Biochemist: The target is the ferredoxin subunit of a bifunctional 3-phenylpropionate/cinnamic acid dioxygenase from Chloroflexota, or possibly one domain of it: MYQKIGHLNDFKNNQIVTYFYDDREILTVKIQDEIFAVDNICSHAEEQLCEGAVIENEIECPRHGARFNLKTGEATEGPALLPIDTFNIKMSDNGDILIES

The starting binder is a nanobody of 118 residues: QVQLQESGGGLVQAGGSLRLSCAGSGRTFSGFAMAWFRQAPGKEREFVSSIRMSNGRTVYRDSVKGRFTIARDNAANAVYLQMNSLKPEDTAVYYCAAFDFEEDKDYWGQGTQVTVSS

Here is the predicted structure of the unmutated complex.
Amino acid sequence: MYQKIGHLNDFKNNQIVTYFYDDREILTVKIQDEIFAVDNICSHAEEQLCEGAVIENEIECPRHGARFNLKTGEATEGPALLPIDTFNIKMSDNGDILIES
Amino acid sequence: QVQLQESGGGLVQAGGSLRLSCAGSGRTFSGFAMAWFRQAPGKEREFVSSIRMSNGRTVYRDSVKGRFTIARDNAANAVYLQMNSLKPEDTAVYYCAAFDFEEDKDYWGQGTQVTVSS
Repeated sequence: MYQKIGHLNDFKNNQIVTYFYDDREILTVKIQDEIFAVDNICSHAEEQLCEGAVIENEIECPRHGARFNLKTGEATEGPALLPIDTFNIKMSDNGDILIES
Repeated sequence: QVQLQESGGGLVQAGGSLRLSCAGSGRTFSGFAMAWFRQAPGKEREFVSSIRMSNGRTVYRDSVKGRFTIARDNAANAVYLQMNSLKPEDTAVYYCAAFDFEEDKDYWGQGTQVTVSS
């Protein structure tokens, strides 16, 4: 089941947008024509990843430089050992961003 | 001293089920993430599943989604891994781990062997 959480216009001036869905902070990142959605909370230090940097297809935690793949959630560069959760996202024809519950 | 003790491993036929347990002692883990990792001979240790003890949020390795379920029991300071529809590729030593986000420390159990025969 998919529910609307935002719109492509939210990314007009920002590559990173944070949404709240089902009591979760969800980091969404637009890279070209794709949007990836992961947990906004770093698995290593409980920092908000939206304060970090997007480096190619990864998000880097601002506290200790842990990196996570935005597609898979896997921890790719230490010190993190735990992956972060990912969410299924799609875009509708009118630019709505939908998340699978 | 903080200790984690796994139990519930064993030999099972493909398609079968096992339930692993991990009991923590020495402190409460209510503010931690707890996780299961596994390591097969000649391979690197890999993540299986995790759960945040404070809110119950779970993460699963894709290859175990729908077959494995992690659960917490904060009162018992414990986590469990229900493993269903087991495959020979699930054969490994399974390790329990606990992660203290505030102190930047992790704790590991000694492991329990799971063997899935074809």

Which site are we looking at?

Structural biologist: Mostly loops. On the target it comprises D23, I41, S43 through E46, H64, P79 and L81 through D85, plus R24 on a strand. Numbering runs sequentially along each chain, not by an antibody scheme. The structures are predictions, and every binding outcome is computed from their interfaces rather than measured.

Biochemist: With the starting nanobody as the baseline, what does R57E do in its CDR2?

Structural biologist: The mutant is predicted to bind more weakly. The replacement swaps a positive charge for a negative one, but neither version settles into a reliable position on the target, so there are no contacts to explain the difference. We keep R57.

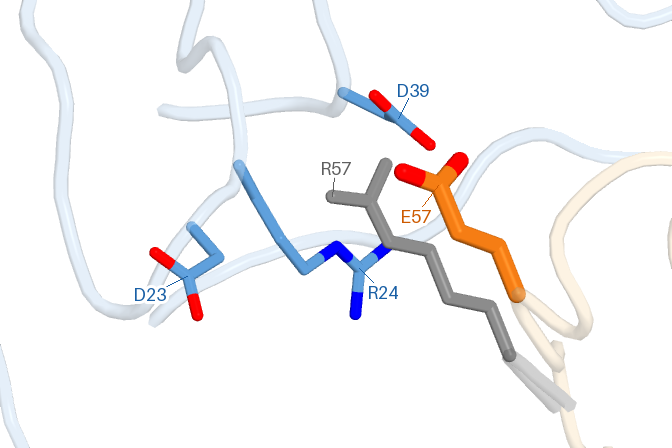
R57E near target D23, R24 and D39, with the old side chain gray, the new one orange and target residues blue. Only one of the repeated predictions is pictured each time, with dashes for its possible hydrogen bonds; the text follows the consensus of the predictions, so the two can differ.

Biochemist: What about F99H, in CDR3?

Structural biologist: It is predicted to boost binding greatly. With F99 the docking is uncertain, whereas H99 rests against target H44 and hydrogen-bonds to its backbone. Histidine keeps a flat ring and adds nitrogens capable of hydrogen bonding, which plausibly fixes the loop in place. This becomes the baseline.

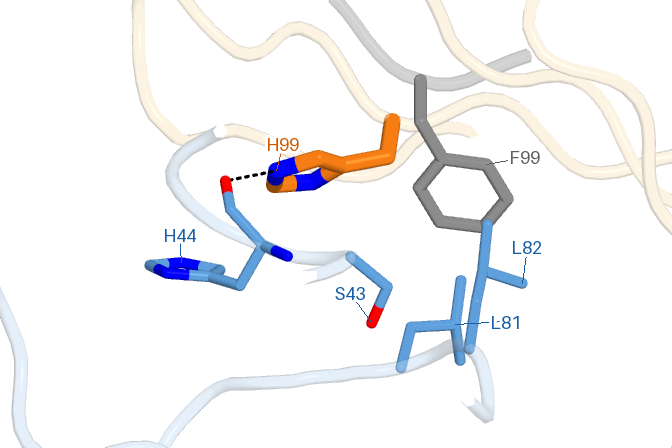
F99H with target S43, H44, L81 and L82.

Biochemist: How do F101L and D106S fare together, both in CDR3?

Structural biologist: That mutant is predicted to bind far more weakly. In the baseline, F101 lies against target H44 and E46, and D106 against target L81. With both replaced, no dependable binding arrangement remains. Losing the aromatic ring could matter, as could shortening and neutralizing residue 106, but the pair doesn't separate them. Neither is kept.

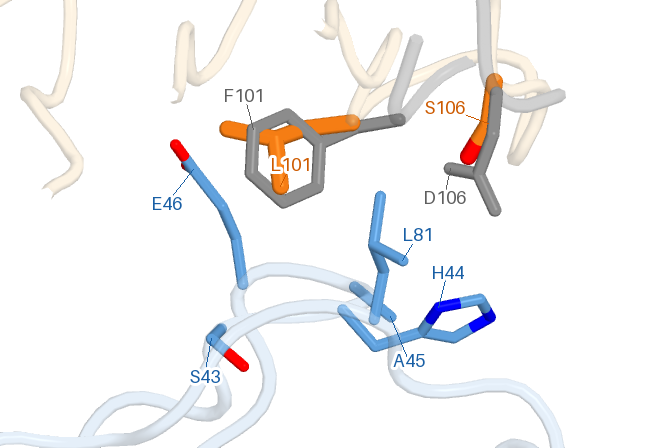
F101L and D106S with target S43, H44, A45, E46 and L81.

Biochemist: And S50M in CDR2, combined with D104N in CDR3?

Structural biologist: Together they are predicted to diminish binding. S50 touches target L82, and the longer methionine reaches P83 as well. Meanwhile D104 hydrogen-bonds to target H44, while the neutral asparagine only leans on it. The lost bond may outweigh the added contact, or methionine may fit poorly. The baseline stands.

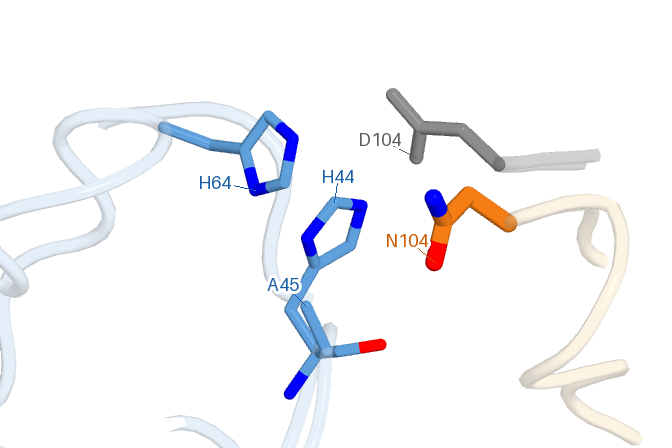
D104N with target H44, A45 and H64.

Biochemist: What happens at position 99 with H99S?

Structural biologist: Weaker binding is predicted. Serine contacts target L82, but gives up both the packing against target H44 and the bond to its backbone. Phenylalanine offers a ring without polar atoms and serine a polar group without a ring, so I infer that this position benefits from having both. H99 stays.

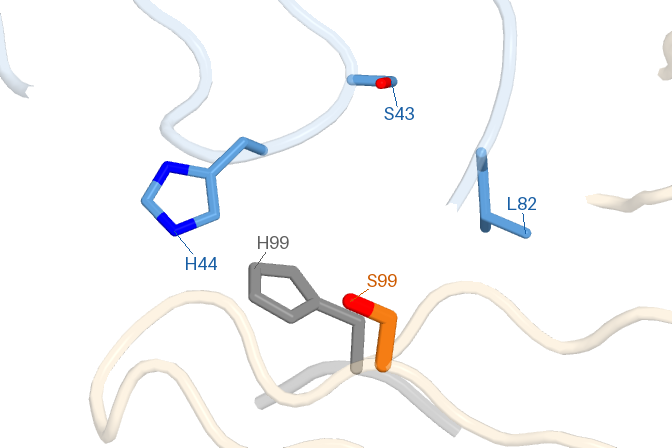
H99S with target S43, H44 and L82.

Biochemist: Suppose A97E, at the base of CDR3, is paired with F101L?

Structural biologist: The pair is predicted to diminish binding sharply. A97 only grazes target L81, F101 covers target H44 and E46, and the mutant can't be placed with confidence. A larger, charged residue near a leucine could be costly. F101L is common to both mutants that lose the docking, which is suggestive, but it isn't isolated in either. Both replacements are dropped.

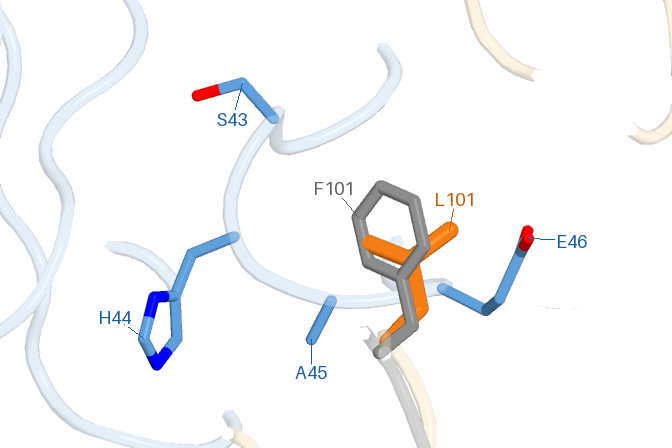
F101L with target S43, H44, A45 and E46.

Biochemist: What does D104L do?

Structural biologist: It is predicted to make the nanobody bind much more tightly. Aspartate's hydrogen bond to target H44 disappears, and leucine packs against both H44 and A45. A histidine ring and an alanine methyl offer a surface that a nonpolar side chain can cover, without the cost of stripping water from a carboxylate. That seems to be worth more than the bond. L104 joins H99 in the baseline.

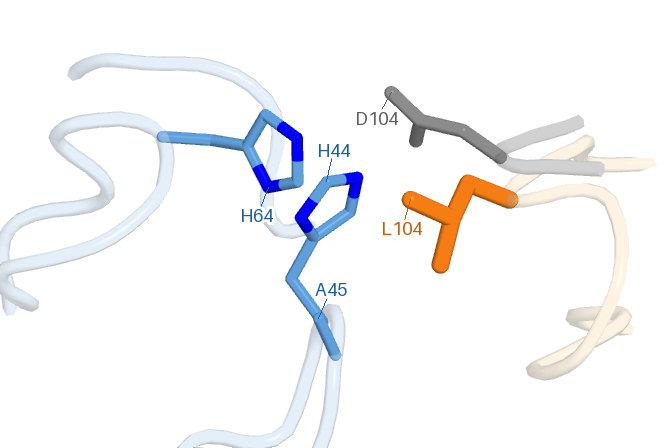
D104L with target H44, A45 and H64.

Biochemist: How about R52K with R57W, both in CDR2?

Structural biologist: This mutant is predicted to bind more tightly. K52 preserves the salt bridge that R52 makes with target E46. R57 sits against target R24, positive beside positive, and tryptophan keeps that contact without the repulsion. An aromatic face is also a good partner for arginine. Charge relief may not be the whole story, since R57E is unfavorable in the starting design, and lysine could contribute too. Both replacements are carried forward.

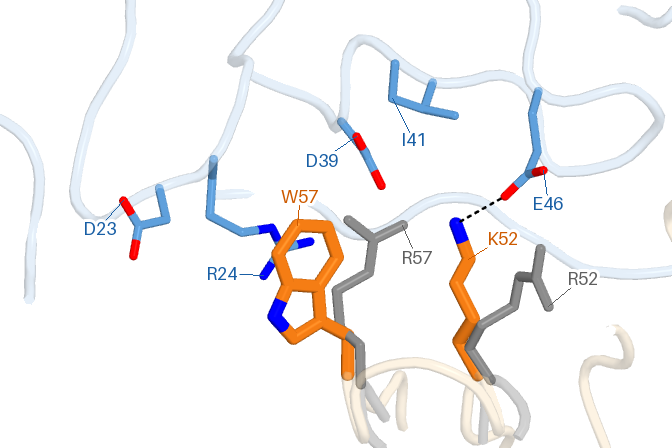
R57W and R52K with target D23, R24, D39, I41 and E46.

Biochemist: In this baseline, what is the effect of L104D?

Structural biologist: It is predicted to diminish binding greatly. Aspartate regains the hydrogen bond to target H44 but gives up leucine's packing on H44 and A45, and the nanobody's F101 also loses touch with target S43. The preference for leucine therefore holds with the altered CDR2, and L104 remains.

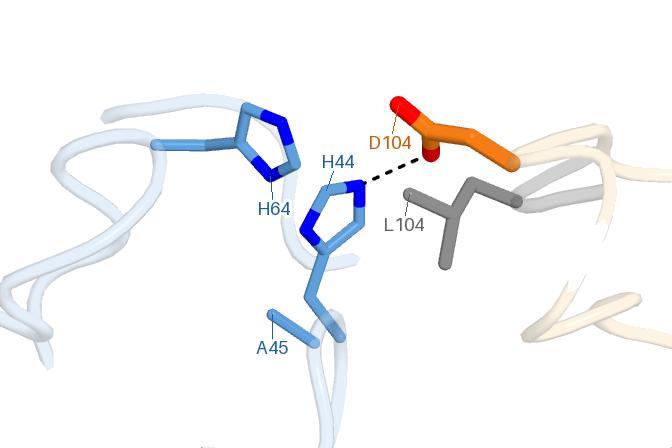
L104D with target H44, A45 and H64.

Biochemist: What about V59F, further along CDR2?

Structural biologist: Much weaker binding is predicted. Phenylalanine contacts target D85 just as valine does, but elsewhere the nanobody's S50 parts from target L82, and its F101 from target S43. The bulky ring may nudge the whole binder out of position. We keep valine.

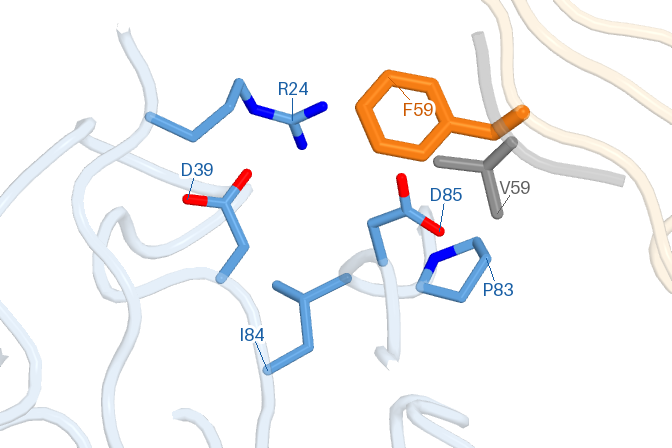
V59F with target R24, D39, P83, I84 and D85.

Biochemist: And F101G alone?

Structural biologist: The mutant is predicted to bind far more weakly. F101 spans target S43, H44 and E46, while glycine merely brushes H44 and A45. Removing the side chain sacrifices a broad contact and probably loosens CDR3 too. This time the effect belongs to position 101 alone, and phenylalanine stays.

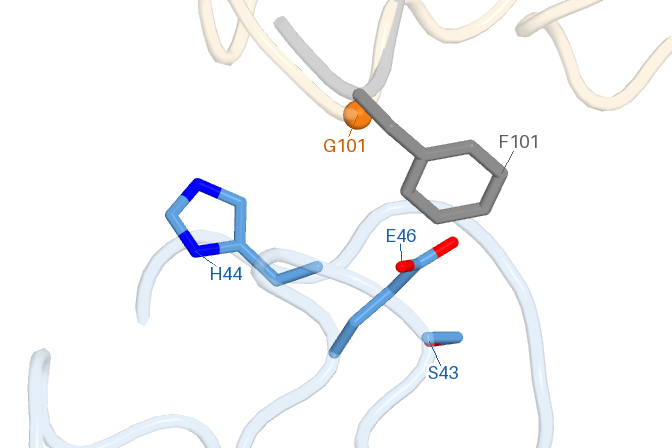
F101G with target S43, H44 and E46.

Biochemist: What comes of A33Y in CDR1 together with K52Q?

Structural biologist: They are predicted to diminish binding substantially. A33 hardly reaches target L82, whereas tyrosine packs against L82 and S43, and the nanobody's F101 picks up target A45. However, neutral Q52 loses the salt bridge to target E46 and finds no stable partner. The missing charge pair is a plausible cause, though crowding by tyrosine is possible too. Neither is adopted.

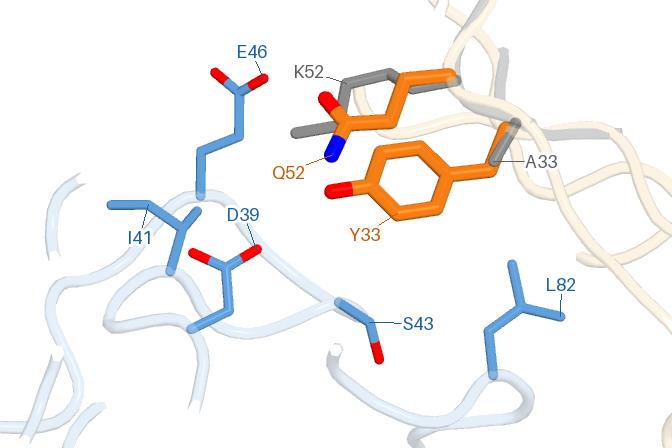
A33Y and K52Q with target D39, I41, S43, E46 and L82.

Biochemist: How does F101Y compare?

Structural biologist: Predicted binding is about the same. Tyrosine retains the contacts with target S43 and E46, though not the one with H44. Set beside glycine, this suggests that a large aromatic side chain is what counts here, and that an added hydroxyl is tolerated. The baseline keeps F101.

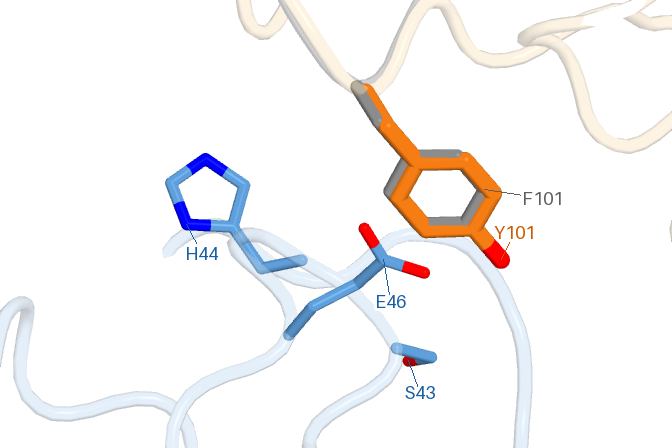
F101Y with target S43, H44 and E46.

Biochemist: What does V59H give?

Structural biologist: A nanobody predicted to bind much more weakly. Valine touches only target D85, while histidine packs against P83, I84 and D85 and hydrogen-bonds to D85. Those richer contacts don't explain the result. As with phenylalanine, a ring may simply be too large for this spot. V59 is retained.

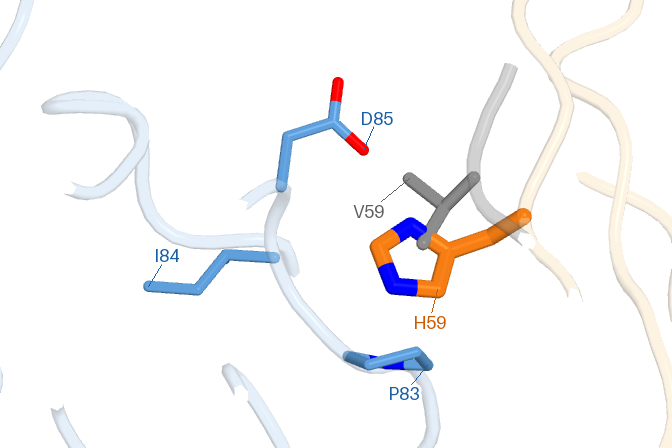
V59H with target P83, I84 and D85.

Biochemist: And its CDR2 neighbor, with T58H?

Structural biologist: The replacement leaves predicted binding essentially unchanged. Threonine and histidine both just skim target D85, so the position seems to lie at the edge of the interface, where a ring has little to gain or disturb. T58 stays.

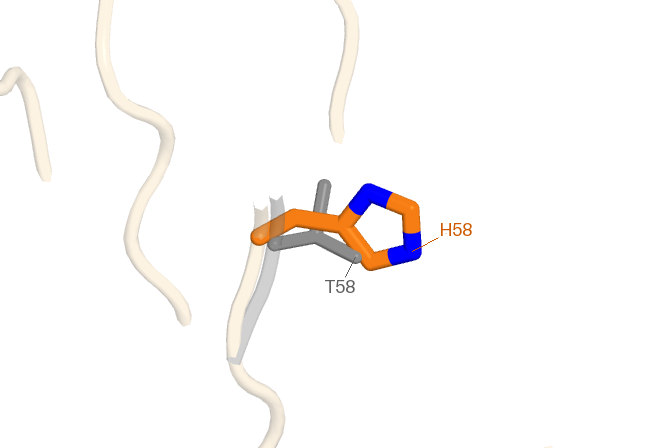
T58H, with no target residue near enough to be drawn.

Biochemist: What if V59L and L104N come together?

Structural biologist: The mutant is predicted to bind far more weakly. L59 extends valine's contact with target D85 to P83 and I84. N104 still touches target H44, but loses leucine's contact with A45. The outcome fits both a size limit at 59 and a nonpolar preference at 104, so I can't apportion the loss. The baseline is unchanged.

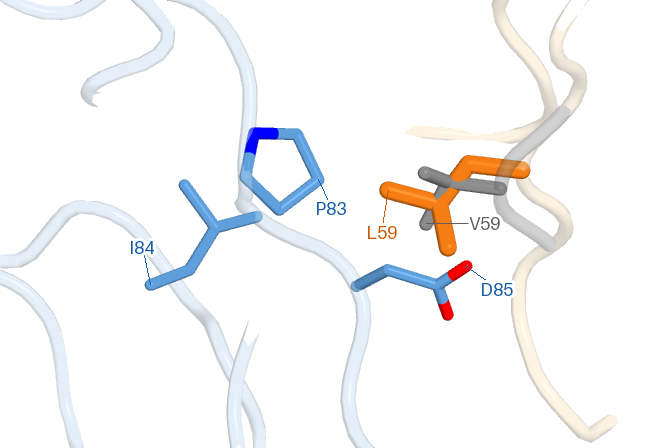
V59L with target P83, I84 and D85.

Biochemist: What is the outcome for D106F?

Structural biologist: It is predicted to diminish binding. Aspartate contacts target L81, and phenylalanine reaches both L81 and L82, which looks like a good hydrophobic match. But the nanobody's framework residues F37 and W108 lose L81, and its S50 loses L82. The new ring appears to displace packing that already serves those leucines. We keep D106.

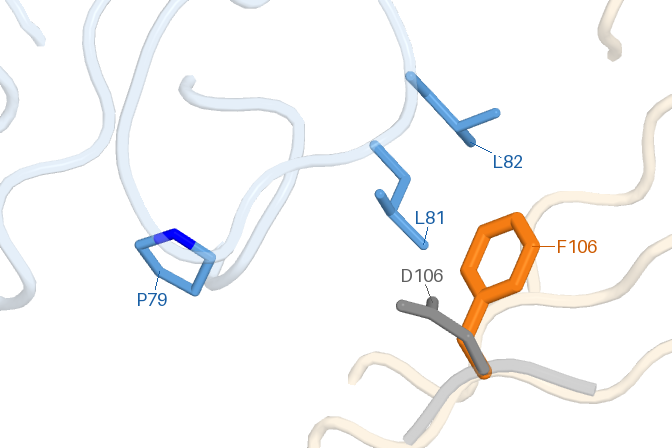
D106F with target P79, L81 and L82.

Biochemist: How does L104Q do?

Structural biologist: Weaker binding is predicted there. Glutamine touches target H44 and A45, just as leucine does, so the contact partners alone don't account for it. Presumably a polar amide is less suited to covering that surface, in keeping with the aspartate results. L104 stays.

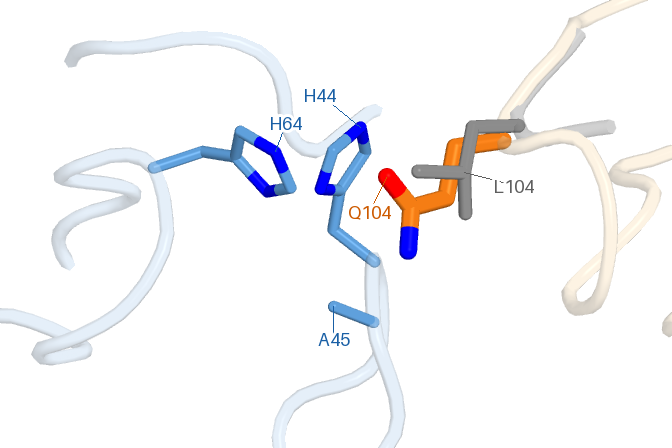
L104Q with target H44, A45 and H64.

Biochemist: And T58N?

Structural biologist: Predicted binding is comparable to the baseline's. Asparagine, like threonine and histidine, makes only glancing contact with target D85, again suggesting a peripheral position. The replacement isn't carried forward.

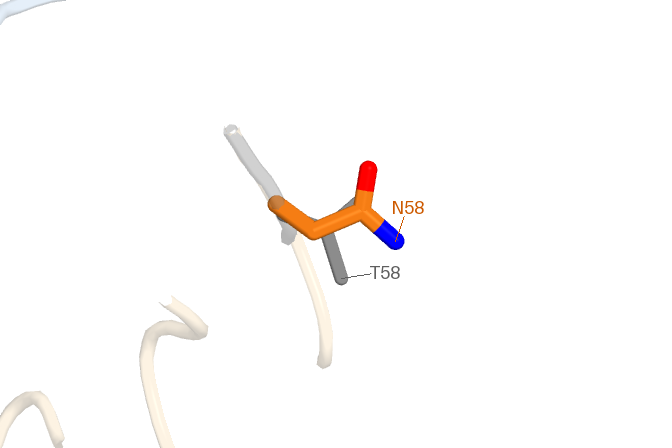
T58N, with no target residue within drawing range.

Biochemist: Which design is best overall, then?

Structural biologist: The one carrying R52K, R57W, F99H and D104L. It is predicted to bind far more tightly than the starting nanobody, and its interface is modelled with confidence.

Its sequence is: QVQLQESGGGLVQAGGSLRLSCAGSGRTFSGFAMAWFRQAPGKEREFVSSIKMSNGWTVYRDSVKGRFTIARDNAANAVYLQMNSLKPEDTAVYYCAAHDFEELKDYWGQGTQVTVSS

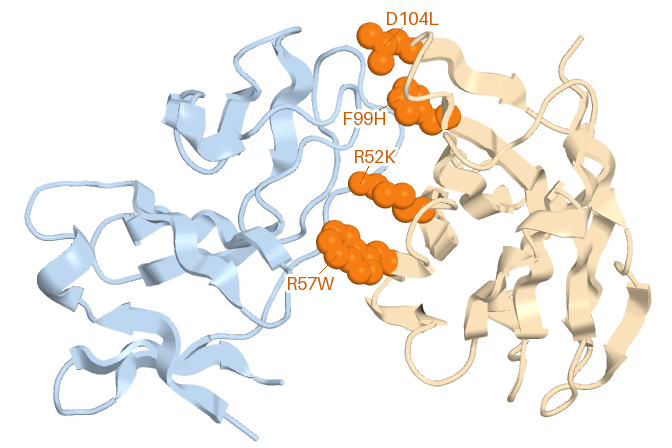
The whole final complex, with the target pale blue, the binder pale orange and the side chains that differ from the start as orange spheres.

Biochemist: So what does this target want from a binder?

Structural biologist: The predictions favor a CDR3 that closely covers target S43 through E46. That means histidine at binder position 99 to bond with the target's H44 backbone, an aromatic phenylalanine or tyrosine at 101, and nonpolar leucine at 104 against target H44 and A45.

In CDR2, they favor lysine at 52, paired with target E46, together with tryptophan at 57 against target R24, although those two are only assessed jointly. Position 59 does best with compact valine beside target D85, while 58 tolerates histidine or asparagine. The target's hydrophobic stretch, L81 through P83, is held by the binder's framework F37, F47 and W108, along with S50 and D106.

The predictions argue against stripping the side chain from 101, putting polar residues at 104, or adding rings at 59 or 106, and more tentatively against removing the positive charge at 52. Extra contacts at one position are a poor guide, especially when they come at the expense of packing elsewhere.